The site on this YcgL domain-containing protein from Desulfovibrionaceae poses a mixed chemical problem. Isoleucines and leucines lie among charged side chains and exposed backbone, so a binder has to cover greasy surface without stranding polar groups away from water.

Target sequence: MIFAIHQSKGNPKVYLFTRERDDLSMVPEGILEQLGKIQFLRNSRDPAHETDIISLRHKEIVARIAADGYCVMKL

Starting nanobody (VHH): QVQLVESGGGLVQPGGSLRLSCAASGFTFGTYAFSWVRQAPGEGFEWVSSIFSDGDVHDGDSAKGRFTTSRDDAKNTLYLQMSNLQPEDTGVYYCATFRESGEPPAPASWGQGTQVTVSS

Modelled complex:
């Protein structure tokens, strides 16, 4: 699964993952308030060829997007 | 310049315990986040846990309830205390550091790994 990666500008260690770029429709309002302004970074890559921390946690991120429609993670 | 050296692996029986260590040198340890990552024979890498510079710990599914990740900034050492080990925990365990800022976090360094074998 390819997912969209966003970063909180006010808390740059915190990332938001969604199915598509800028699709915040499934993100609870309280979470959006905590994230503040976010910036789209890129789409995910094939984890089989990558060793960055997002790729290493790819399975967890996909599972949480499938369950909740979004995933928020400190990285 | 960044060097990470894992140790403490070995052969244990199912239900056993091990404590892995990761000695870090060549950088300011206290400003980095660290992760434990493992690779079983013939498989890809699996994220085990991360510990951040503030001491915050995030565990993967494999670690929850059984493994404890800690850091000792005075000794520049990362630890993984593993308990109730099972054969599926067999693999090479690596410590790795990732930058906590920048986008997205990229690996800065990996250790050589330490072998953990869980077999009766």
């Amino acid at each position: 699964m390819i997912f969209a990666i966003h970063q909180s500008k006010g808390n740059p260690k915190v990332y938001l993952f969604t199915r598509e770029r800028d699709d915040l429709s499934m993100v609870p309002e309280g979470i959006l308030e905590q994230l503040g302004k976010i910036q789209f970074l890129r789409n995910s890559r094939d984890p089989a060829h990558e060793t960055d921390i997002i790729s290493l946690r790819h399975k967890e991120i996909v599972a949480r997007i499938a369950a909740d429609g979004y995933c928020v993670m400190k990285l | 310049q960044v060097q990470l050296v894992e140790s403490g692996g070995g052969l244990v029986q199912p239900g056993g315990s091990l404590r892995l260590s990761c000695a870090a040198s060549g950088f300011t340890f206290g400003t980095y986040a660290f992760s434990w990552v493992r690779q079983a024979p013939g498989e890809g890498f699996e994220w085990v846990s991360s510990i951040f510079s503030d001491g915050d710990v995030h565990d993967g599914d494999s670690a929850k309830g059984r493994f404890t990740t800690s850091r000792d900034d005075a000794k520049n050492t990362l630890y993984l205390q593993m308990s109730n080990l099972q054969p599926e925990d067999t693999g090479v365990y690596y410590c790795a550091t990732f930058r906590e800022s920048g986008e997205p976090p990229a690996p800065a360094s990996w250790g050589q790994g330490t072998q953990v074998t869980v077999s009766s």

Every structure and binding outcome described here is predicted by computation, not measured. Numbering runs sequentially along each chain and follows no antibody scheme.

At the start, the binder's framework residues Val37, Phe45, Trp47 and Trp110 gather around target Leu56. Its CDR2 loop meets target Lys74 and Leu75, while CDR3 covers target Tyr15 and the stretch from Thr51 to Ile54. All changes are made in the binder.

## Design 1

What does Phe98Tyr/Pro105Phe/Ala106Lys do in CDR3?

By the model, it makes binding more likely, and this design becomes the current lead. Tyr98 gives up target Leu56 but hydrogen-bonds to the backbone of Thr51. Phe105 keeps proline's contacts with target Tyr15, Ile53 and Leu75, adds Leu41 and Ile54, and forms a backbone hydrogen bond with Ile53, plausibly through the amide hydrogen that proline lacks. Lys106 only grazes target Asp52. This design alone cannot apportion the credit.

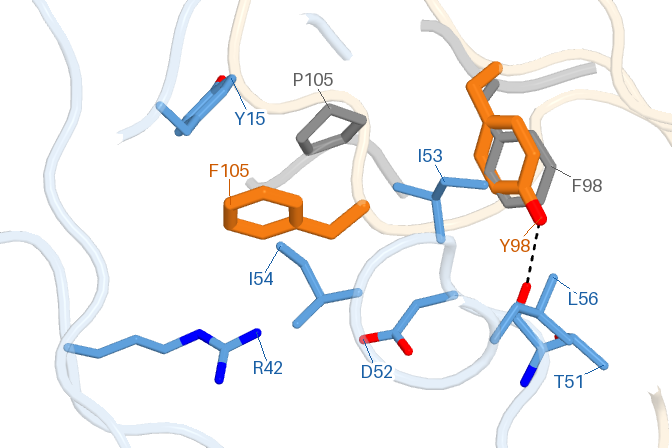
Pro105Phe/Phe98Tyr near target Tyr15, Thr51 and Ile53, with old side chains gray, new ones orange and target residues blue. The close-ups each come from a single predicted structure, whose polar contacts are dashed; some don't hold up in repeat predictions, and the text doesn't count them.

## Design 2

How does Phe52Trp/Phe105Leu/Pro107Ala, spanning CDR2 and CDR3, compare?

The model finds it far less likely to bind. In the current lead, Phe52 rests on target Lys74 and Leu75, Phe105 fills the patch around target Ile53, and Pro107 touches target Thr51. No reliable pose emerges for the variant, so a poorer fit of these resized side chains is only a guess.

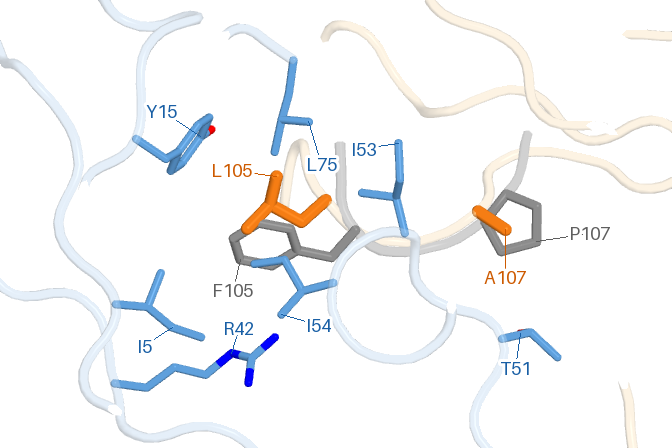
Phe105Leu/Pro107Ala with target Tyr15, Thr51, Ile53 and Leu75.

## Design 3

What follows from Asp54Gly alone, in CDR2?

Binding becomes less likely in the model. Asp54 forms a salt bridge with target Lys74, which glycine cannot make. The new pose is uncertain, but the missing charge or a floppier loop could be responsible.

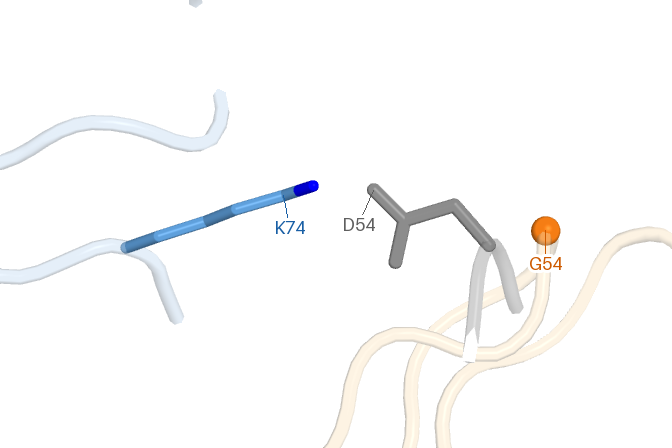
Asp54Gly beside target Lys74.

## Design 4

How does CDR3 respond to Glu100Met/Ser101Asp/Phe105Ala?

This design is predicted to be less likely to bind. Methionine cannot reproduce the salt bridge from Glu100 to target Lys13, and alanine removes the ring that lies against target Tyr15 and Ile53. Ser101 has no stable contact to lose. Without a dependable pose, the effects cannot be separated.

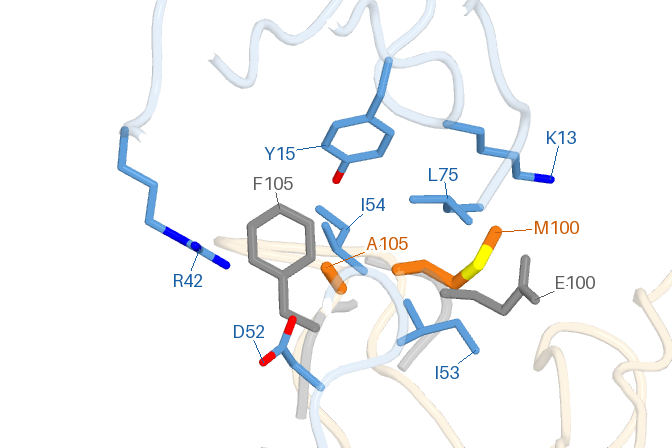
Phe105Ala/Glu100Met with target Lys13, Tyr15 and Ile53.

## Design 5

What if Ser50Asp/Phe105Glu adds acids to CDR2 and CDR3?

The modelled likelihood of binding falls, and the binder cannot be placed with confidence. Ser50 has no lasting target contact in the current lead, whereas Phe105 sits among target Leu41, Ile53, Ile54 and Leu75. A carboxylate probably suits that greasy setting poorly, though Asp50 may also contribute.

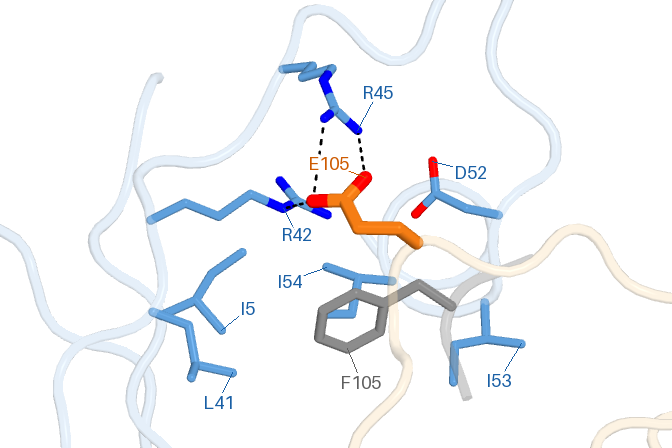
Phe105Glu with target Leu41, Ile53 and Ile54.

## Design 6

Where does Ser53Thr/Phe105Met/Pro107Ala leave the binder?

It is less likely to bind, by the model. In CDR2, Thr53 brushes target Lys13 just as serine does. Met105 keeps the backbone bond to target Ile53 but no longer packs against that residue or Leu75. Ala107 lets go of target Thr51, and binder Tyr98 loses its hold on target Thr51 and Asp52. Together these losses suggest a more loosely seated CDR3.

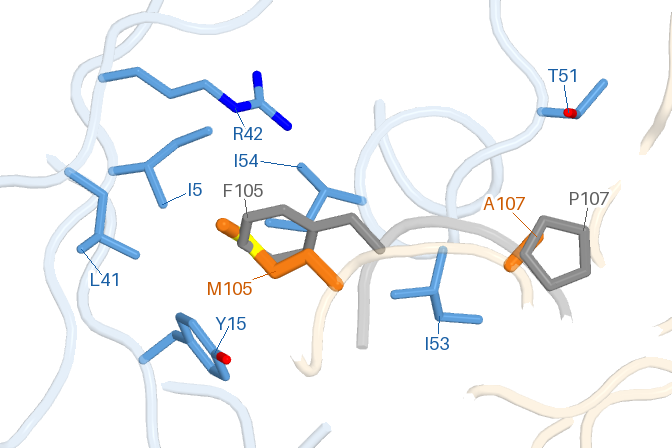
Phe105Met/Pro107Ala with target Tyr15, Leu41, Thr51 and Ile53.

## Design 7

What is the effect of Pro104Ser/Lys106Arg in CDR3?

The model rates binding as more likely, and both changes pass into the current lead. Ser104 gives up proline's contact with target Tyr15, and Arg106, like lysine, only skims target Asp52. Nearby, binder Ser101 now rests against target Pro12. The changed residues' contacts do not explain the gain, though removing a proline may let the loop settle differently.

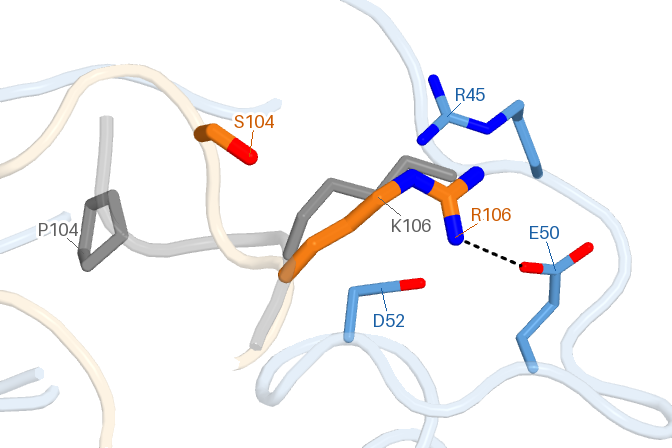
Pro104Ser/Lys106Arg near target Arg45, Glu50 and Asp52, with the old binder laid onto the new pose.

## Design 8

What happens when Glu100Asp shortens an acid in CDR3?

Binding is about as likely as before in the model, so the current lead keeps Glu100. The packing and salt bridge with target Lys13 disappear, as does binder Tyr98's contact with target Asp52, while binder Phe45 picks up target Glu50. The salt bridge may be worth little, or its loss may be offset.

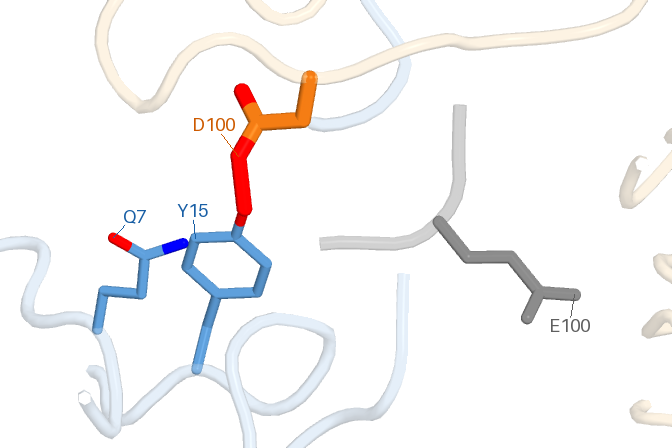
Glu100Asp near target Gln7 and Tyr15, with the old binder laid onto the new pose.

## Design 9

How does Ser101Asn, one step along CDR3, fare?

It is more likely to bind, according to the model, and becomes the current lead. Asn101 retains serine's contact with target Pro12, hydrogen-bonds to the backbone of target Lys13, and uses its own backbone to bond with target Gln7. Binder Phe45 also gains target Glu50. The longer, neutral amide appears to reach a partner that serine cannot.

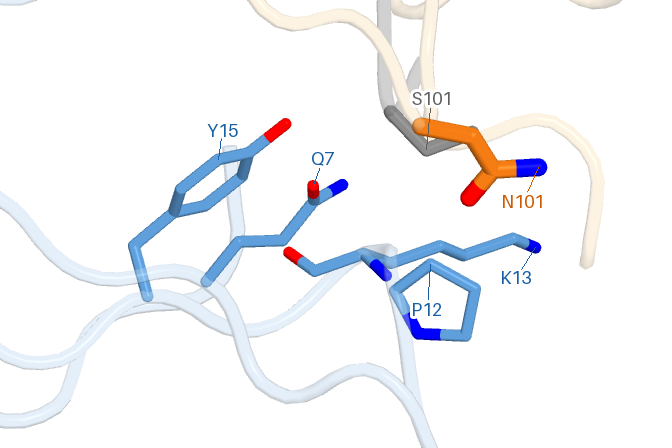
Ser101Asn with target Gln7, Pro12 and Lys13.

## Design 10

What does Ser35Asp do in CDR1?

It leaves the design far less likely to bind, by the model. Ser35 scarcely meets target Ile53, while Asp35 forms a salt bridge with target Arg57, to which binder Ser50 now also bonds. Binder Trp47 trades its packing on target Leu56 for a backbone bond there and contact with Glu60. Meanwhile, binder Tyr98 loses its bond to target Thr51, and binder Phae45 leaves target Glu50. The new pairings apparently fail to repay the rearrangement, or the cost of burying a charge.

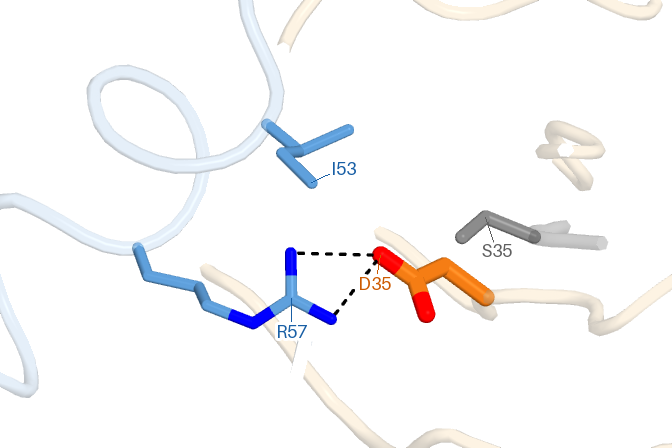
Ser35Asp with target Ile53 and Arg57.

## Design 11

What comes of Phe52Gln/Asn101Asp, in CDR2 and CDR3?

The predicted chance of binding drops sharply. Gln52 bonds to the backbone of target Lys74 in place of the ring's packing on Lys74 and Leu75, and binder Asp56 and His58 both lose that lysine. Asp101 keeps none of asparagine's contacts, and binder Glu103 leaves target Leu41. Either change could account for the drop.

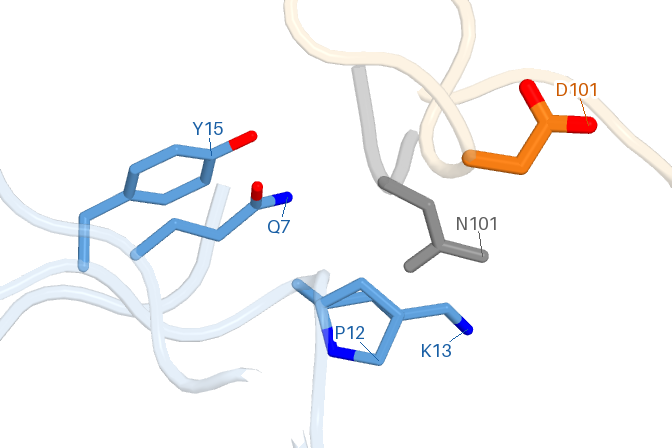
Asn101Asp with target Gln7, Pro12 and Lys13.

## Design 12

How does the pairing Asp56Glu/Asn101Asp behave?

The model judges it far less likely to bind. In CDR2, Glu56 preserves the salt bridge with target Lys74, but Asp101 again disengages. Binder Tyr98 and Gly102 lose their bonds to target Thr51 and Tyr15, and binder Glu103 slips off target Leu41. Suspicion falls on Asp101, whose side chain cannot donate a hydrogen bond as asparagine's can, although it is never tested alone.

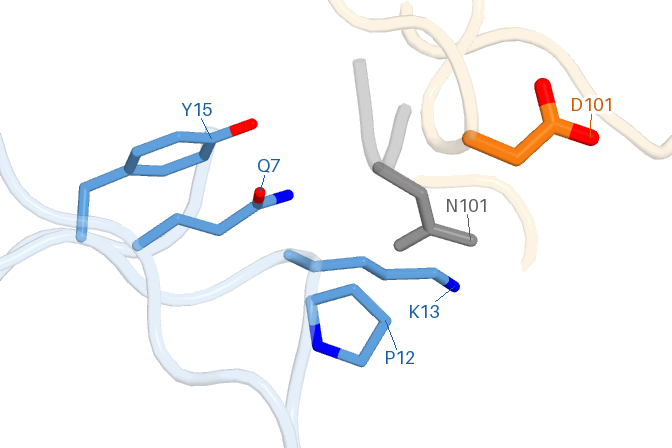
Asn101Asp among target Gln7, Pro12, Lys13 and Tyr15.

## Design 13

What if Tyr98Phe restores the starting residue at this CDR3 position?

Binding becomes far less likely in the prediction. The ring still lies on target Asp52 and Ile53 and regains Leu56, but the bond to the Thr51 backbone is gone. Binder Phe45, Glu103 and Pro107 lose their links to target Glu50, Arg42 and Thr51, respectively, although binder Phe105 gains target Leu41. This change isolates the hydroxyl, which seems to help position the wider interface.

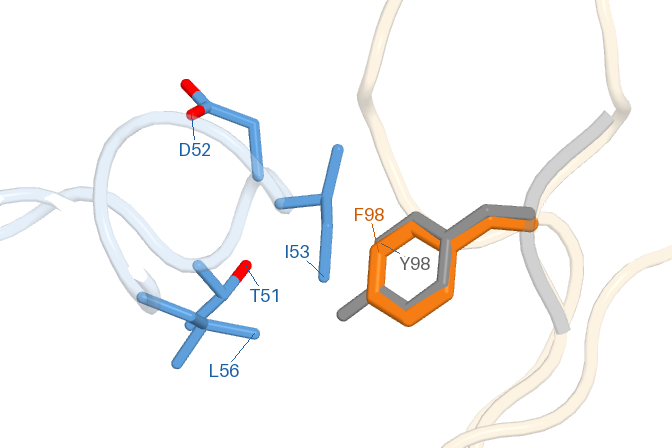
Tyr98Phe with target Thr51, Asp52, Ile53 and Leu56.

## Design 14

How does Phe52Arg alone play out in CDR2?

By the model, this design is much less likely to bind, and it has no trustworthy pose. Phe52 offers target Lys74 and Leu75 a flat, nonpolar face. Arginine would bring a positive charge next to the lysine, so repulsion and lost packing are plausible causes.

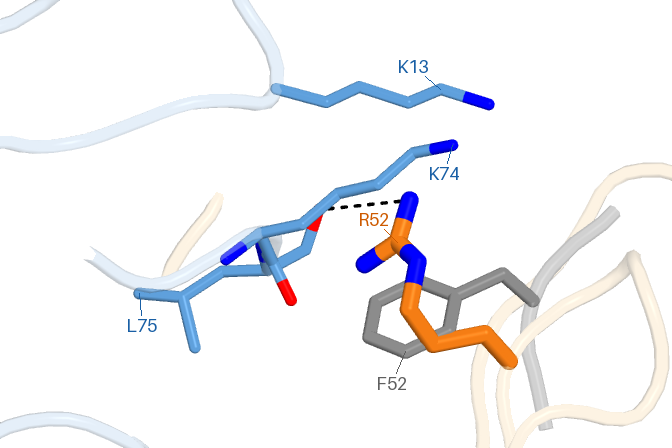
Phe52Arg with target Lys13, Lys74 and Leu75.

## Design 15

What results from His58Phe/Glu103Asp/Pro107Ile, across CDR2 and CDR3?

The computed likelihood of binding falls steeply. Phe58 touches target Lys74 as histidine does. Asp103 stays on target Leu41 but loses the backbone bond to Arg42, and Ile107 shifts from target Thr51 to Asp52 and Leu56. Binder Tyr98 gains target Leu75 but loses its bond to Thr51, and binder Asn101 loses its bond to target Gln7. CDR3 seems displaced, though no single change can be blamed.

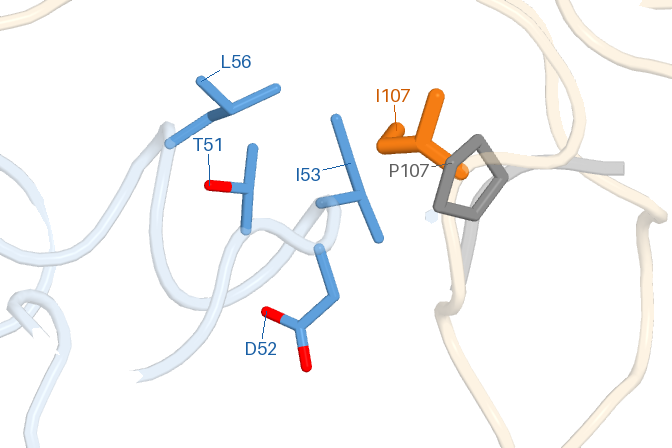
Pro107Ile with target Thr51, Asp52 and Leu56.

## Design 16

How does Asp54Pro/Phe105Tyr/Arg106Gly compare with the current lead?

It is far less likely to bind, by the model, and its pose is unresolved. Pro54 removes a CDR2 salt bridge to target Lys74. In CDR3, Tyr105 adds a hydroxyl where phenylalanine meets target Ile5, Ile53 and Ile54, while Gly106 replaces a residue that hardly reaches target Asp52 and may loosen the loop. Any of these could contribute.

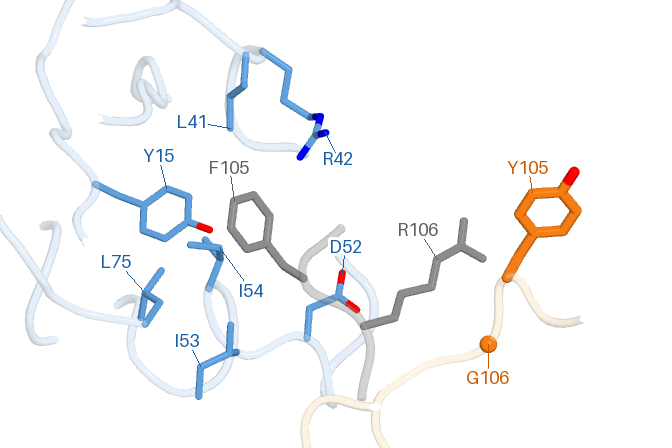
Phe105Tyr/Arg106Gly near target Tyr15, Asp52 and Ile53, with the variant laid onto the earlier design's pose.

## What this target wants

The best design overall is Design 9, which differs from the start by Phe98Tyr/Ser101Asn/Pro104Ser/Pro105Phe/Ala106Arg. The model finds it far more likely to bind than the starting nanobody and is confident of its interface.

Final sequence: QVQLVESGGGLVQPGGSLRLSCAASGFTFGTYAFSWVRQAPGEGFEWVSSIFSDGDVHDGDSAKGRFTTSRDDAKNTLYLQMSNLQPEDTGVYYCATYRENGESFRPASWGQGTQVTVSS

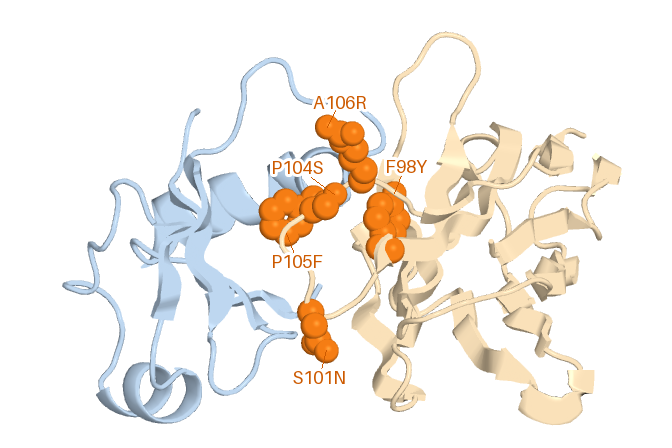
The final complex, with the target pale blue, the binder pale orange and side chains that differ from the start as orange spheres.

The predictions favor a CDR3 that combines hydrophobic packing with hydrogen bonds to the target's backbone. The clearest evidence supports tyrosine at binder position 98, bonding to target Thr51, and asparagine at 101, bonding to target Lys13. Phenylalanine at 105 appears to suit the patch around target Ile53, and proline at 107 the surface of target Thr51, though both positions are only changed alongside others. Serine at 104 and arginine at 106 are favored as a pair, and position 100 accepts either acid.

In CDR2, the predictions favor surrounding target Lys74 with phenylalanine at 52 and acids at 54 and 56, while the untested framework residues Val37 and Trp47 cover target Leu56. They disfavor aspartate at binder position 35, arginine at 52, glycine at 54 and probably aspartate at 101. Extra contacts are not expected to help if they cost the hydrogen bonds that seat CDR3.